# Mutational analysis of an antibody Fv against a fungal ABM domain

## The target and its binding site

The target was an ABM domain-containing protein from the fungal family Phaeosphaeriaceae, and the sequence studied may represent a single domain of it. The binder was an antibody Fv.

Target sequence: MAASATPQAAITTSVHVKVIVDPVNTAAFLAALKRAQTVVTALPESVSWELYHKPEAPGEFRYTENWNASLEWIMAAAAENEACQEYFATTEKMLIKPREMEVWTRMDGDGWVVLKE

Starting design: VH: DVQLQESGPSLVKPSQTLSLTCSVTGDSVTSGWWSWIRKFPGNRLEYMGYVQGDGGVNYNPSLKSRISITRDTSKNQYYLDLNSVTTEDTATYYCANHAPSYWGQGTLVTVSA VL: DIVLTQSPATLSVTPGNSVSLSCRASQSILGNLHWYQQKSHESPRLLIKAALWRASGIPSRFSGSGSGTDFTLSINSVETEDFGMYFCQQETADSSTFGGGTKLEIK

In silico complex, binder last:
């Protein structure tokens, strides 16, 4: 195990996606999402990836993708990636409302990034 | 195979409420979100709003005071009510599923005295 | 309110030639833009979703590009069946608007 974090992977783009699925589709949704996550996180430009849920709101999820890449690059890569295409095509029917997407930039200076071991 | 079909009156008088029904087959209105869109004379499209599978709604702000979109899960239908119509509401009205992949055929509603 | 401006309003083309249709958003919509075709007396048909993703059954001569505020629909080697109206639509959880459309007609 690397004892020290490599603290300064550049993150130029943080993509935050909120999805709400019909709870009966949770297992199918998570399976589709896992396949996409696996392909996305294999890319060298992917820095980190996290999935969150609310126990009191079944079917509600948020995932955060941190990238060392521009939004334009990320969108083009997703459009060419079959696993991403499959994820969007299969999960669209599972949603009860449109996805909410936000794009942020991590503040890298002034000690705002603290990675613990 | 999802199919949507609009039904309702083709003529409505000013100041009345325009009420339309969308009947859905091949999918459940409890899944996804279900939209109303209208096309004015002159080919301008306007997104009116949608109802979610759980019953939540989202409306175009310009229509917010006059519009209601509801559903009946037992009939697998959803509805448009547009209050206080004027001749400017004359349009072809479409129902459509979520990121609209499937559209109904459209129904022309004329508002005139 | 997010305004979508489509240009040109009318585009005349000889079949076999390629064209590009523009949609510009008044503020960034990331990649939340869809393209539709509507022929006379028909309902709109989804061509491209999320700026880049060709819908099922849509010929490969249609492609989308762009992000943020500037988006393009490209049609390579226009066929006679492609003439009609083309609309862009932005869609977020809270809002959706359509552009004014581009009429693609035979030259």
């Amino acid at each position: 195990m690397a004892a020290s974090a490599t603290p300064q992977a550049a993150i130029t783009t943080s993509v935050h996606v909120k999805v709400i699925v019909d709870p009966v589709n949770t297992a199918a949704f998570l399976a589709a999402l896992k396949r996409a996550q696996t392909v996305v996180t294999a890319l060298p430009e992917s820095v980190s990836w996290e999935l969150y849920h609310k126990p009191e709101a079944p079917g509600e999820f948020r995932y955060t993708e941190n990238w060392n890449a521009s939004l334009e690059w990320i969108m083009a890569a997703a459009a060419e990636n079959e696993a991403c295409q499959e994820y969007f095509a299969t999960t669209e029917k599972m949603l009860i409302k449109p996805r909410e997407m936000e794009v942020w930039t991590r503040m890298d200076g002034d000690g705002w990034v603290v990675l613990k071991e | 195979d999802v199919q949507l079909q609009e039904s309702g009156p083709s003529l409505v008088k000013p100041s009345q409420t325009l009420s339309l029904t969308c009947s859905v087959t091949g999918d459940s209105v409890t899944s996804g979100w279900w939209s109303w869109i209208r096309k004015f004379p002159g080919n301008r499209l306007e997104y009116m709003g949608y109802v979610q599978g759980d019953g939540g709604v989202n409306y175009n702000p310009s229509l917010k005071s006059r519009i209601s979109i509801t559903r009946d899960t037992s009939k697998n239908q959803y509805y448009l009510d547009l209050n206080s119509v004027t001749t400017e509401d004359t349009a072809t009205y479409y129902c459509a599923n979520h990121a609209p992949s499937y559209w109904g055929q459209g129904t022309l509603v004329t508002v005139s005295a | 309110d997010i305004v979508l401006t489509q240009s040109p309003a009318t585009l005349s083309v000889t079949p076999g030639n390629s064209v590009s249709l523009s949609c510009r958003a008044s503020q960034s919509i990331l990649g939340n833009l869809h393209w539709y075709q509507q022929k006379s007396h028909e309902s709109p048909r989804l061509l491209i979703k999320a700026a880049l993703w060709r819908a099922s059954g849509i010929p490969s001569r249609f492609s989308g590009s762009g992000s943020g505020t500037d988006f393009t629909l490209s049609i390579n080697s226009v066929e006679t069946e492609d003439f009609g109206m083309y609309f862009c639509q932005q869609e977020t959880a809270d809002s959706s608007t359509f552009g004014g459309g581009t009429k693609l007609e035979i030259k």

Residues were numbered sequentially along each chain, not by an antibody scheme. On the target, the site comprised a helical face (L71, E72, M75, A78, A79, C84, Q85, F88, E92 and K93), loop residues (D22 and L95 to R99) and a strand (E100 to V103).

All structures and outcomes were computed rather than measured, so every statement about binding is a prediction drawn from scoring a modelled interface. Each mutant was built from, and compared with, the best design at that point, termed the working design.

## The helical face and adjoining loop

The first mutant combined heavy G53S with heavy H98Q and scored far above the starting design. In CDR-H2, serine rested against target I96, which glycine had only grazed. In CDR-H3, histidine had lain against target E92, whereas the flexible glutamine hydrogen-bonded to its backbone. Heavy D27 also gained a salt bridge with target K93. Neither mutation could be credited alone, and both were carried into the working design.

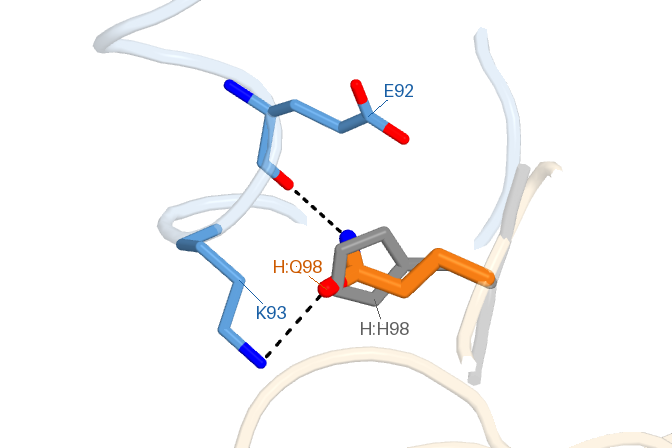
Heavy H98Q beside target E92 and K93, with the old side chain in gray, the new one in orange and target residues in blue. Here and below, any dashes link polar atoms that lie close in one sampled model; the text follows the consensus of the predictions, so the two can differ.

Together, light K49H, W53S and E91W were predicted to be damaging. Histidine lost the salt bridge between the framework lysine and target E92. In CDR-L2, light W53 had covered target A78, A79, C84, Q85 and F88 and hydrogen-bonded to the A78 backbone, whereas serine scarcely reached this surface. The tryptophan introduced at light 91 met target P98, as glutamate had, and apparently did not compensate.

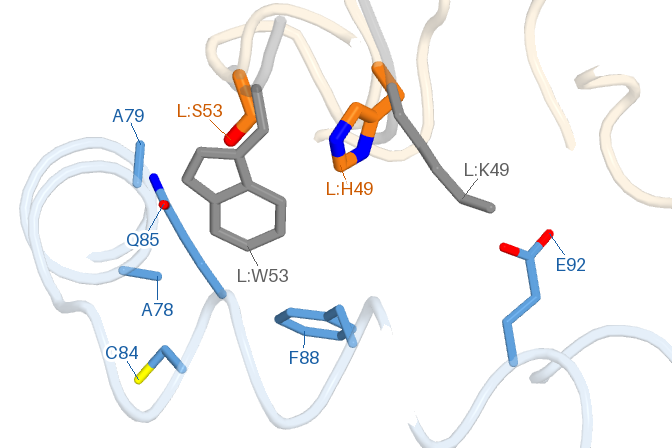
Light W53S and K49H with target A78, A79, C84, Q85, F88 and E92.

A mutant carrying heavy G32A, heavy A99N and light A50N scored far below the working design. Heavy N99 made fuller contact with target E92, while the other two positions stayed marginal, and light L30 exchanged target V15 for E102. These modest shifts did not explain so large a decline.

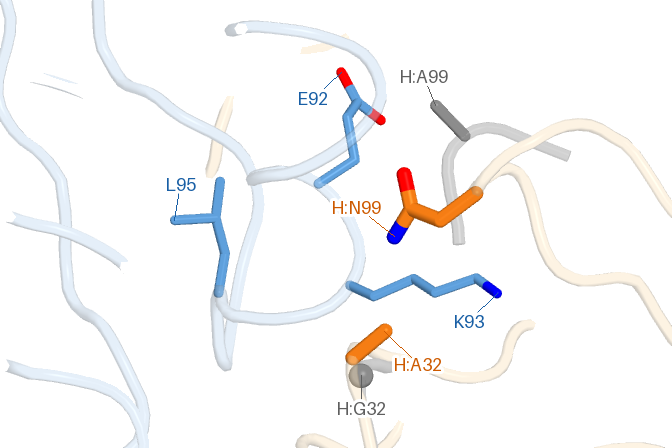
Heavy G32A and A99N near target E92, K93 and L95.

Heavy S31N, heavy Q98R and light W53R were jointly predicted to destabilize the complex severely. Heavy R98 lay against target E92 and K93 without the backbone hydrogen bond, heavy N31 made no lasting contact, and the salt bridge from heavy D27 disappeared. Light R53 hydrogen-bonded to target Q85 and retained F88 but gave up A78, A79 and C84, small residues probably better suited to a flat indole than to a charged group.

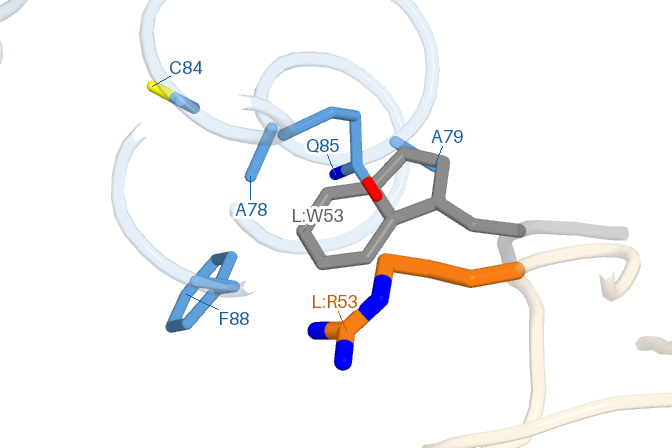
Light W53R against target A78, A79, C84, Q85 and F88.

Heavy D27E with light L52F was predicted to be tolerated, scoring about level with the working design, which was kept. The longer glutamate preserved the salt bridge to target K93, suggesting that charge mattered more there than reach. Phenylalanine maintained leucine's hydrophobic contacts with target M75 and A79, although not with A78.

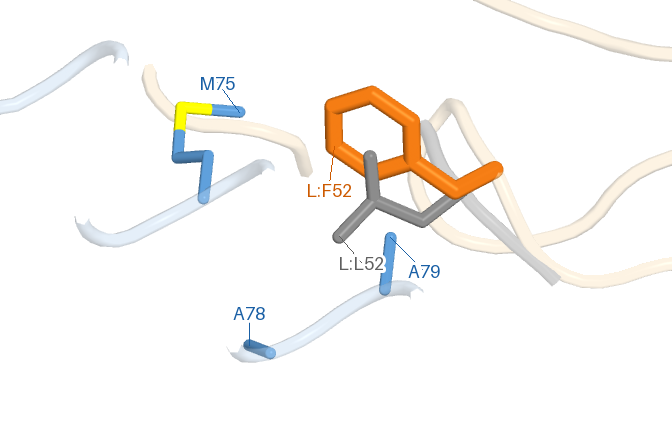
Light L52F beside target M75, A78 and A79.

The predicted effect of heavy S31Y plus heavy S53Y was strongly negative. Heavy S31 had brushed target K93, and heavy S53 had rested on I96. The mutant could not be placed reliably on the target, so crowding by the much larger rings remained only a possible explanation.

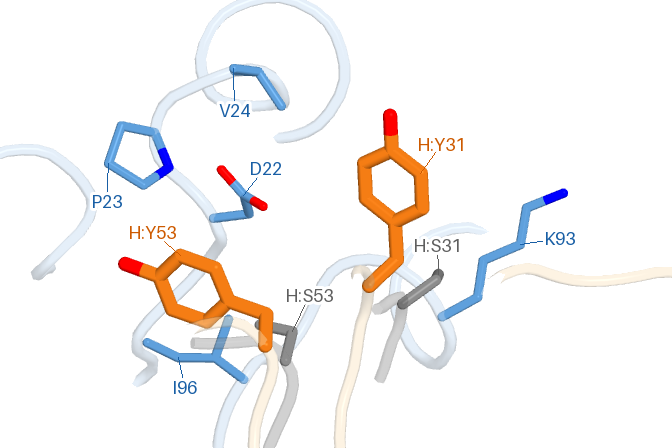
Heavy S53Y and S31Y with target D22, P23, V24, K93 and I96.

Pairing heavy Q52F with light W53L gave a mutant that was inferior by the score. Phenylalanine engaged target K97 and P98, but heavy Y50 lost those same partners, so one aromatic residue seemed merely to displace another. Leucine at light 53 kept only target A79 and could not donate the side-chain hydrogen bond, suggesting that hydrophobicity alone did not replace tryptophan.

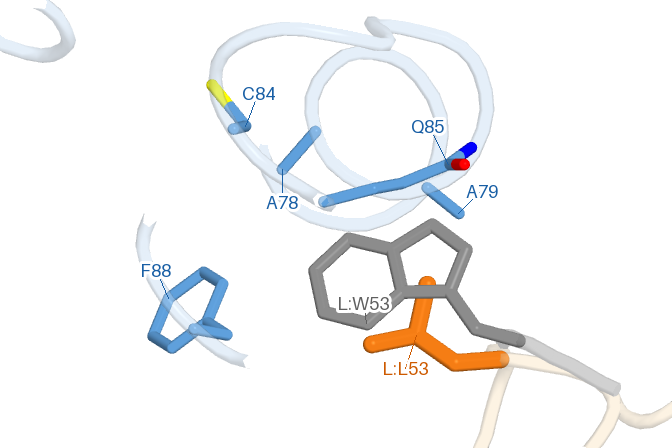
Light W53L against target A78, A79, C84, Q85 and F88.

## The CDR1 loops and the CDR-L2 region

Heavy W34R, heavy Q98R and light G31F together scored below the working design. Light F31 gained nonpolar contact with target M75, F88 and M101, but the hydrogen bond from heavy 98 and the salt bridge from heavy D27 were again lost. Heavy 34 made no sustained target contact as either residue, so any cost there may have arisen from disturbing the antibody's own fold.

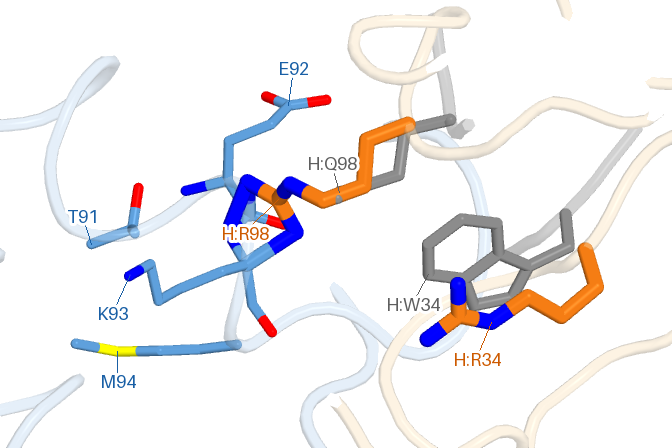
Heavy Q98R and W34R with target T91, E92, K93 and M94.

For heavy S31A with light L30F and G31D, the predicted effect was negative. Alanine lost a marginal contact with target K93. Light F30 kept target V15, M101 and V103 while exchanging M75 for L71. Light D31 brought a carboxylate against target M75 and M101, where it may have shed water without finding a charged partner.

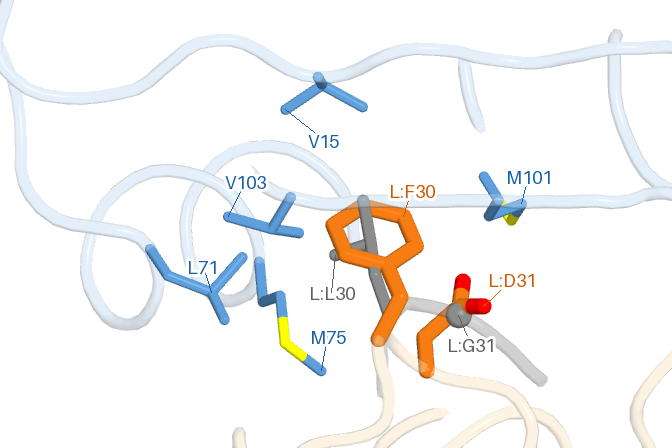
Light L30F and G31D among target V15, L71, M75, M101 and V103.

Heavy G32N combined with light W53R was predicted to be damaging. Asparagine formed hydrogen bonds to the backbone of target K93 and L95, which glycine had only skimmed. Arginine, however, reduced the broad footprint of light W53 to a hydrogen bond with target Q85, a loss that plausibly outweighed the new bonds.

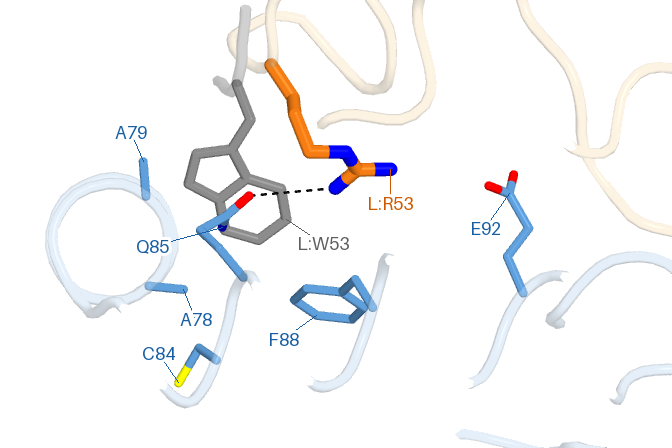
Light W53R with target A78, A79, C84, Q85, F88 and E92.

The mutant bearing heavy G32P and light L30I was inferior by the score. Isoleucine kept leucine's partners and added target L71 and E102. Proline remained peripheral, and neighbouring heavy S31 gained a hydrogen bond to the target K93 backbone. The contacts did not account for the decline, though proline may have strained a loop that relied on glycine's flexibility.

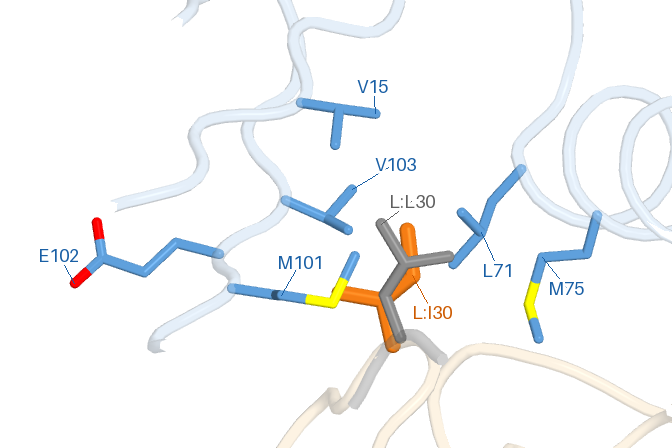
Light L30I among target V15, L71, M75, M101, E102 and V103.

Light S28N and K49D were together predicted to destabilize the complex. Asparagine lost serine's faint contact with target V103. Aspartate abolished the salt bridge to target E92, replacing a complementary charge with a like one, and light W53 lost target C84. The charge reversal was the likelier cause, although it was not tested alone.

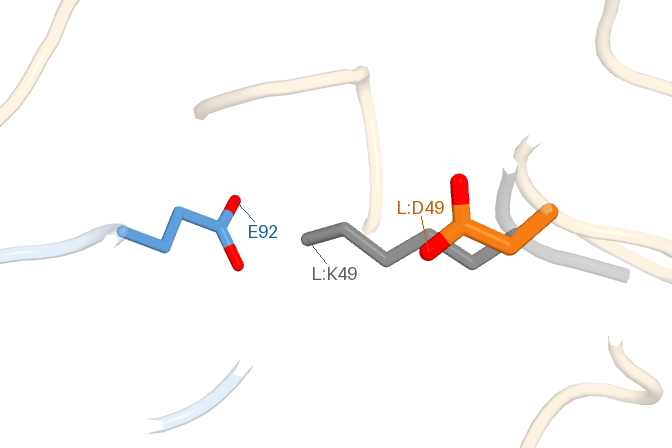
Light K49D opposite target E92.

Light W53R, introduced by itself, scored below the working design. Arginine hydrogen-bonded to target Q85 and lay against Q85 and F88, but lost A78, A79 and C84, along with the backbone hydrogen bond. This mutant isolated the predicted cost of the substitution and suggested that a narrow, charged side chain could not cover the helical patch as the indole did.

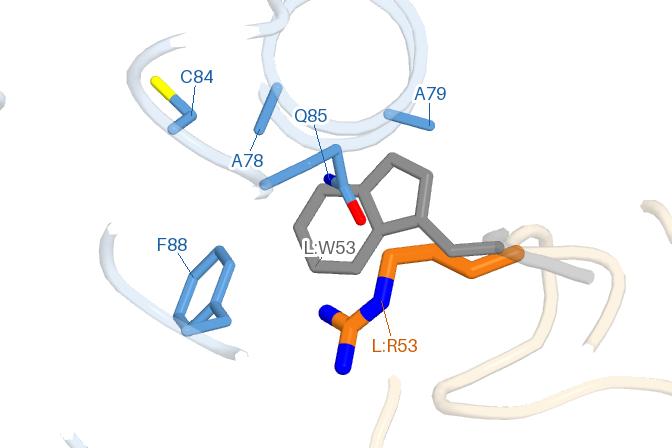
Light W53R beside target A78, A79, C84, Q85 and F88.

## CDR-L3 and the target strand

The single mutation light T92N was predicted to be advantageous. Threonine had made no persistent contact, whereas asparagine met target E100 and hydrogen-bonded to the M101 backbone, probably because its amide reached further than the hydroxyl. Nearby, light N32 gained contact with target M101, and light A93 formed a main-chain hydrogen bond with target R99. The mutation joined the working design.

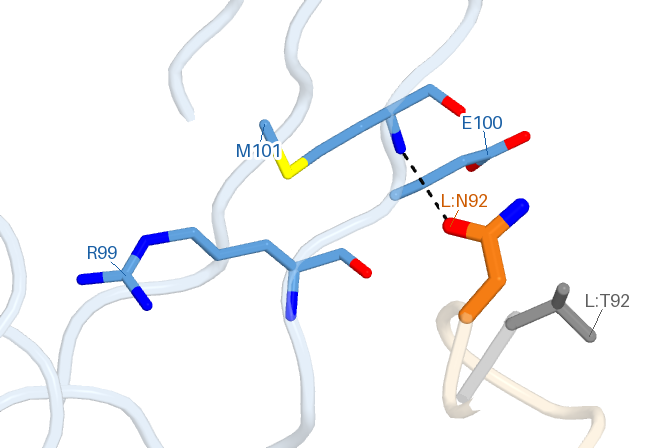
Light T92N alongside target R99, E100 and M101.

Heavy S101D with light L30V and L52I was superior by the score, and all three mutations were carried forward. The shorter valine released target V15 and sat along the strand at M101, E102 and V103. Isoleucine preserved the contacts with target M75, A78 and A79, while heavy 101 remained off the interface. Heavy W33 gained target E92, and light N92 lost E100. A better fit of the β-branched side chains was plausible, but no single cause could be identified.

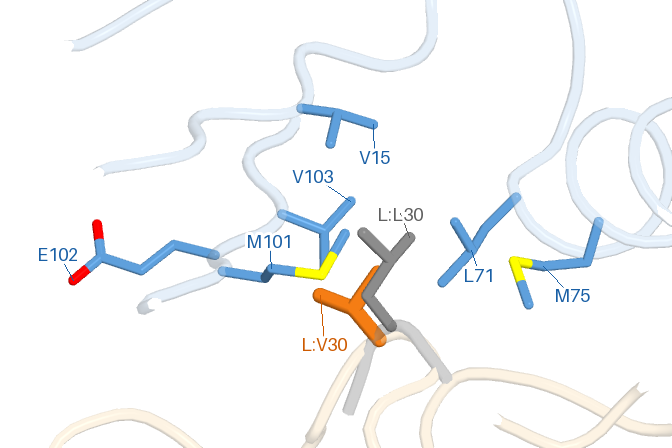
Light L30V among target V15, L71, M75, M101, E102 and V103.

Light W53S, N92F and A93W together scored far below the updated working design. Serine lost tryptophan's hold on target A78, C84, Q85 and F88, and phenylalanine, lacking a polar side chain, forfeited the hydrogen bond to target M101. Light W93 engaged target E100 and E102 where alanine had been peripheral, but this apparently could not offset losses on both helix and strand.

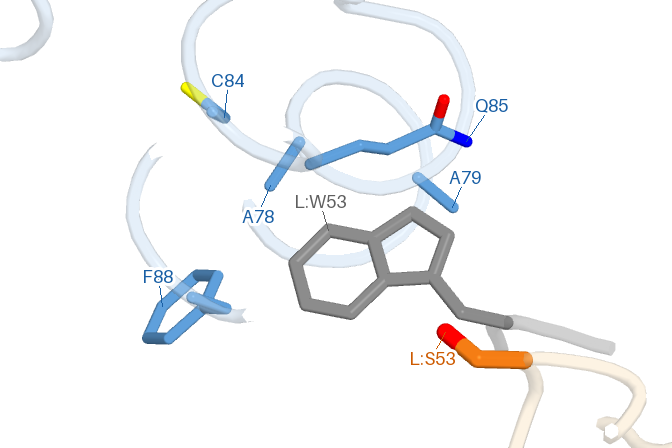
Light W53S opposite target A78, A79, C84, Q85 and F88.

## Heavy and light contacts across the site

The combination of heavy S53W, light V30T and light K49F was predicted to be severely damaging. No dependable model of the complex emerged, leaving the new contacts unknown. Chemically, phenylalanine could not sustain the salt bridge to target E92, threonine added a hydroxyl where valine had met target M101 and V103, and tryptophan added bulk where serine had skirted target D22 and I96.

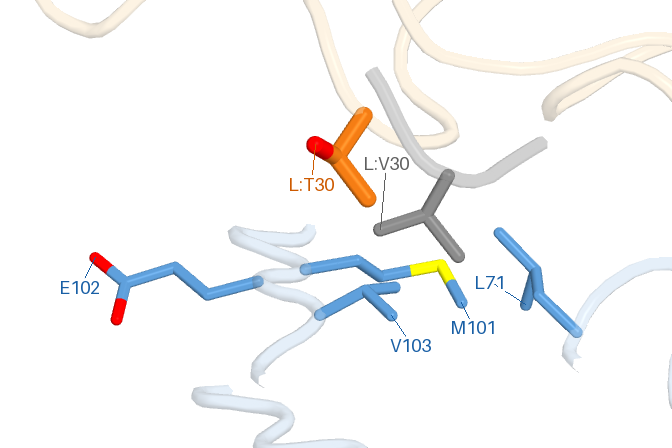
Light V30T with target L71, M101, E102 and V103.

Heavy W33Y with light W53R had a negative predicted effect. Tyrosine retained target K97 and P98 while trading E92 for I96. Arginine kept only target F88, and light I52 and S67 lost target A78 and M75, respectively. Because light W53R had already lowered the score alone, the influence of the tyrosine remained unresolved.

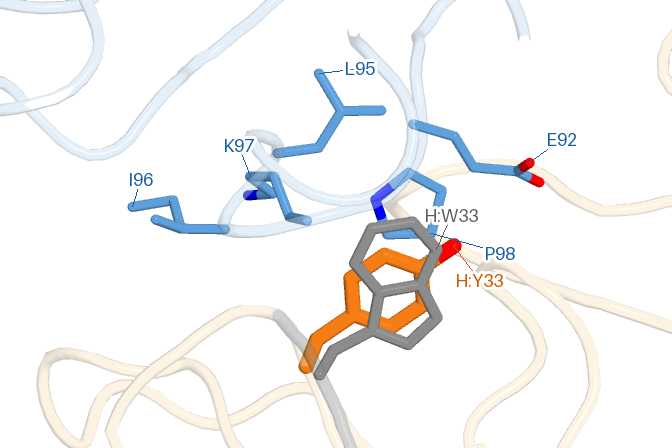
Heavy W33Y beside target E92, L95, I96, K97 and P98.

## The interface as a whole

The best design carried heavy G53S, H98Q and S101D with light L30V, L52I and T92N. It scored far above the starting design, and its interface was predicted with confidence.

Final design: VH: DVQLQESGPSLVKPSQTLSLTCSVTGDSVTSGWWSWIRKFPGNRLEYMGYVQSDGGVNYNPSLKSRISITRDTSKNQYYLDLNSVTTEDTATYYCANQAPDYWGQGTLVTVSA VL: DIVLTQSPATLSVTPGNSVSLSCRASQSIVGNLHWYQQKSHESPRLLIKAAIWRASGIPSRFSGSGSGTDFTLSINSVETEDFGMYFCQQENADSSTFGGGTKLEIK

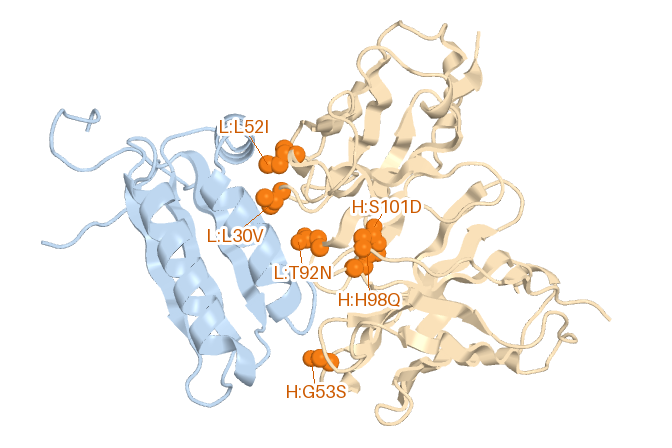
The final complex, with the target in pale blue, the binder in pale orange and side chains that differ from the start as orange spheres.

On the helical face, the predictions favored tryptophan at light 53 over target A78, C84, Q85 and F88, a hydrophobic residue at light 52 against M75 and A79, and lysine at light 49 opposite E92. Along the strand, they favored asparagine at light 92 for the target M101 backbone and, within a combined change, a compact aliphatic residue at light 30. Around target K97 and P98, the best model used aromatic heavy W33 and Y50, with light D94 forming a salt bridge to K97 and light N32 bonding to the target R99 backbone. A small serine at heavy 53 and a neutral glutamine at heavy 98 were favored as a pair, although neither was a principal contact in the final model.

The clearest change to avoid was replacing light W53, since every mutant lacking it scored below its working design. Less certainly, because the mutations came in groups, the predictions disfavored removing the positive charge at light 49, placing large aromatics at heavy 53 or arginine at heavy 98, and substituting heavy G32 or light G31. Overall, they favored adding hydrogen bonds to the target's backbone while preserving the existing aromatic contacts and salt bridges.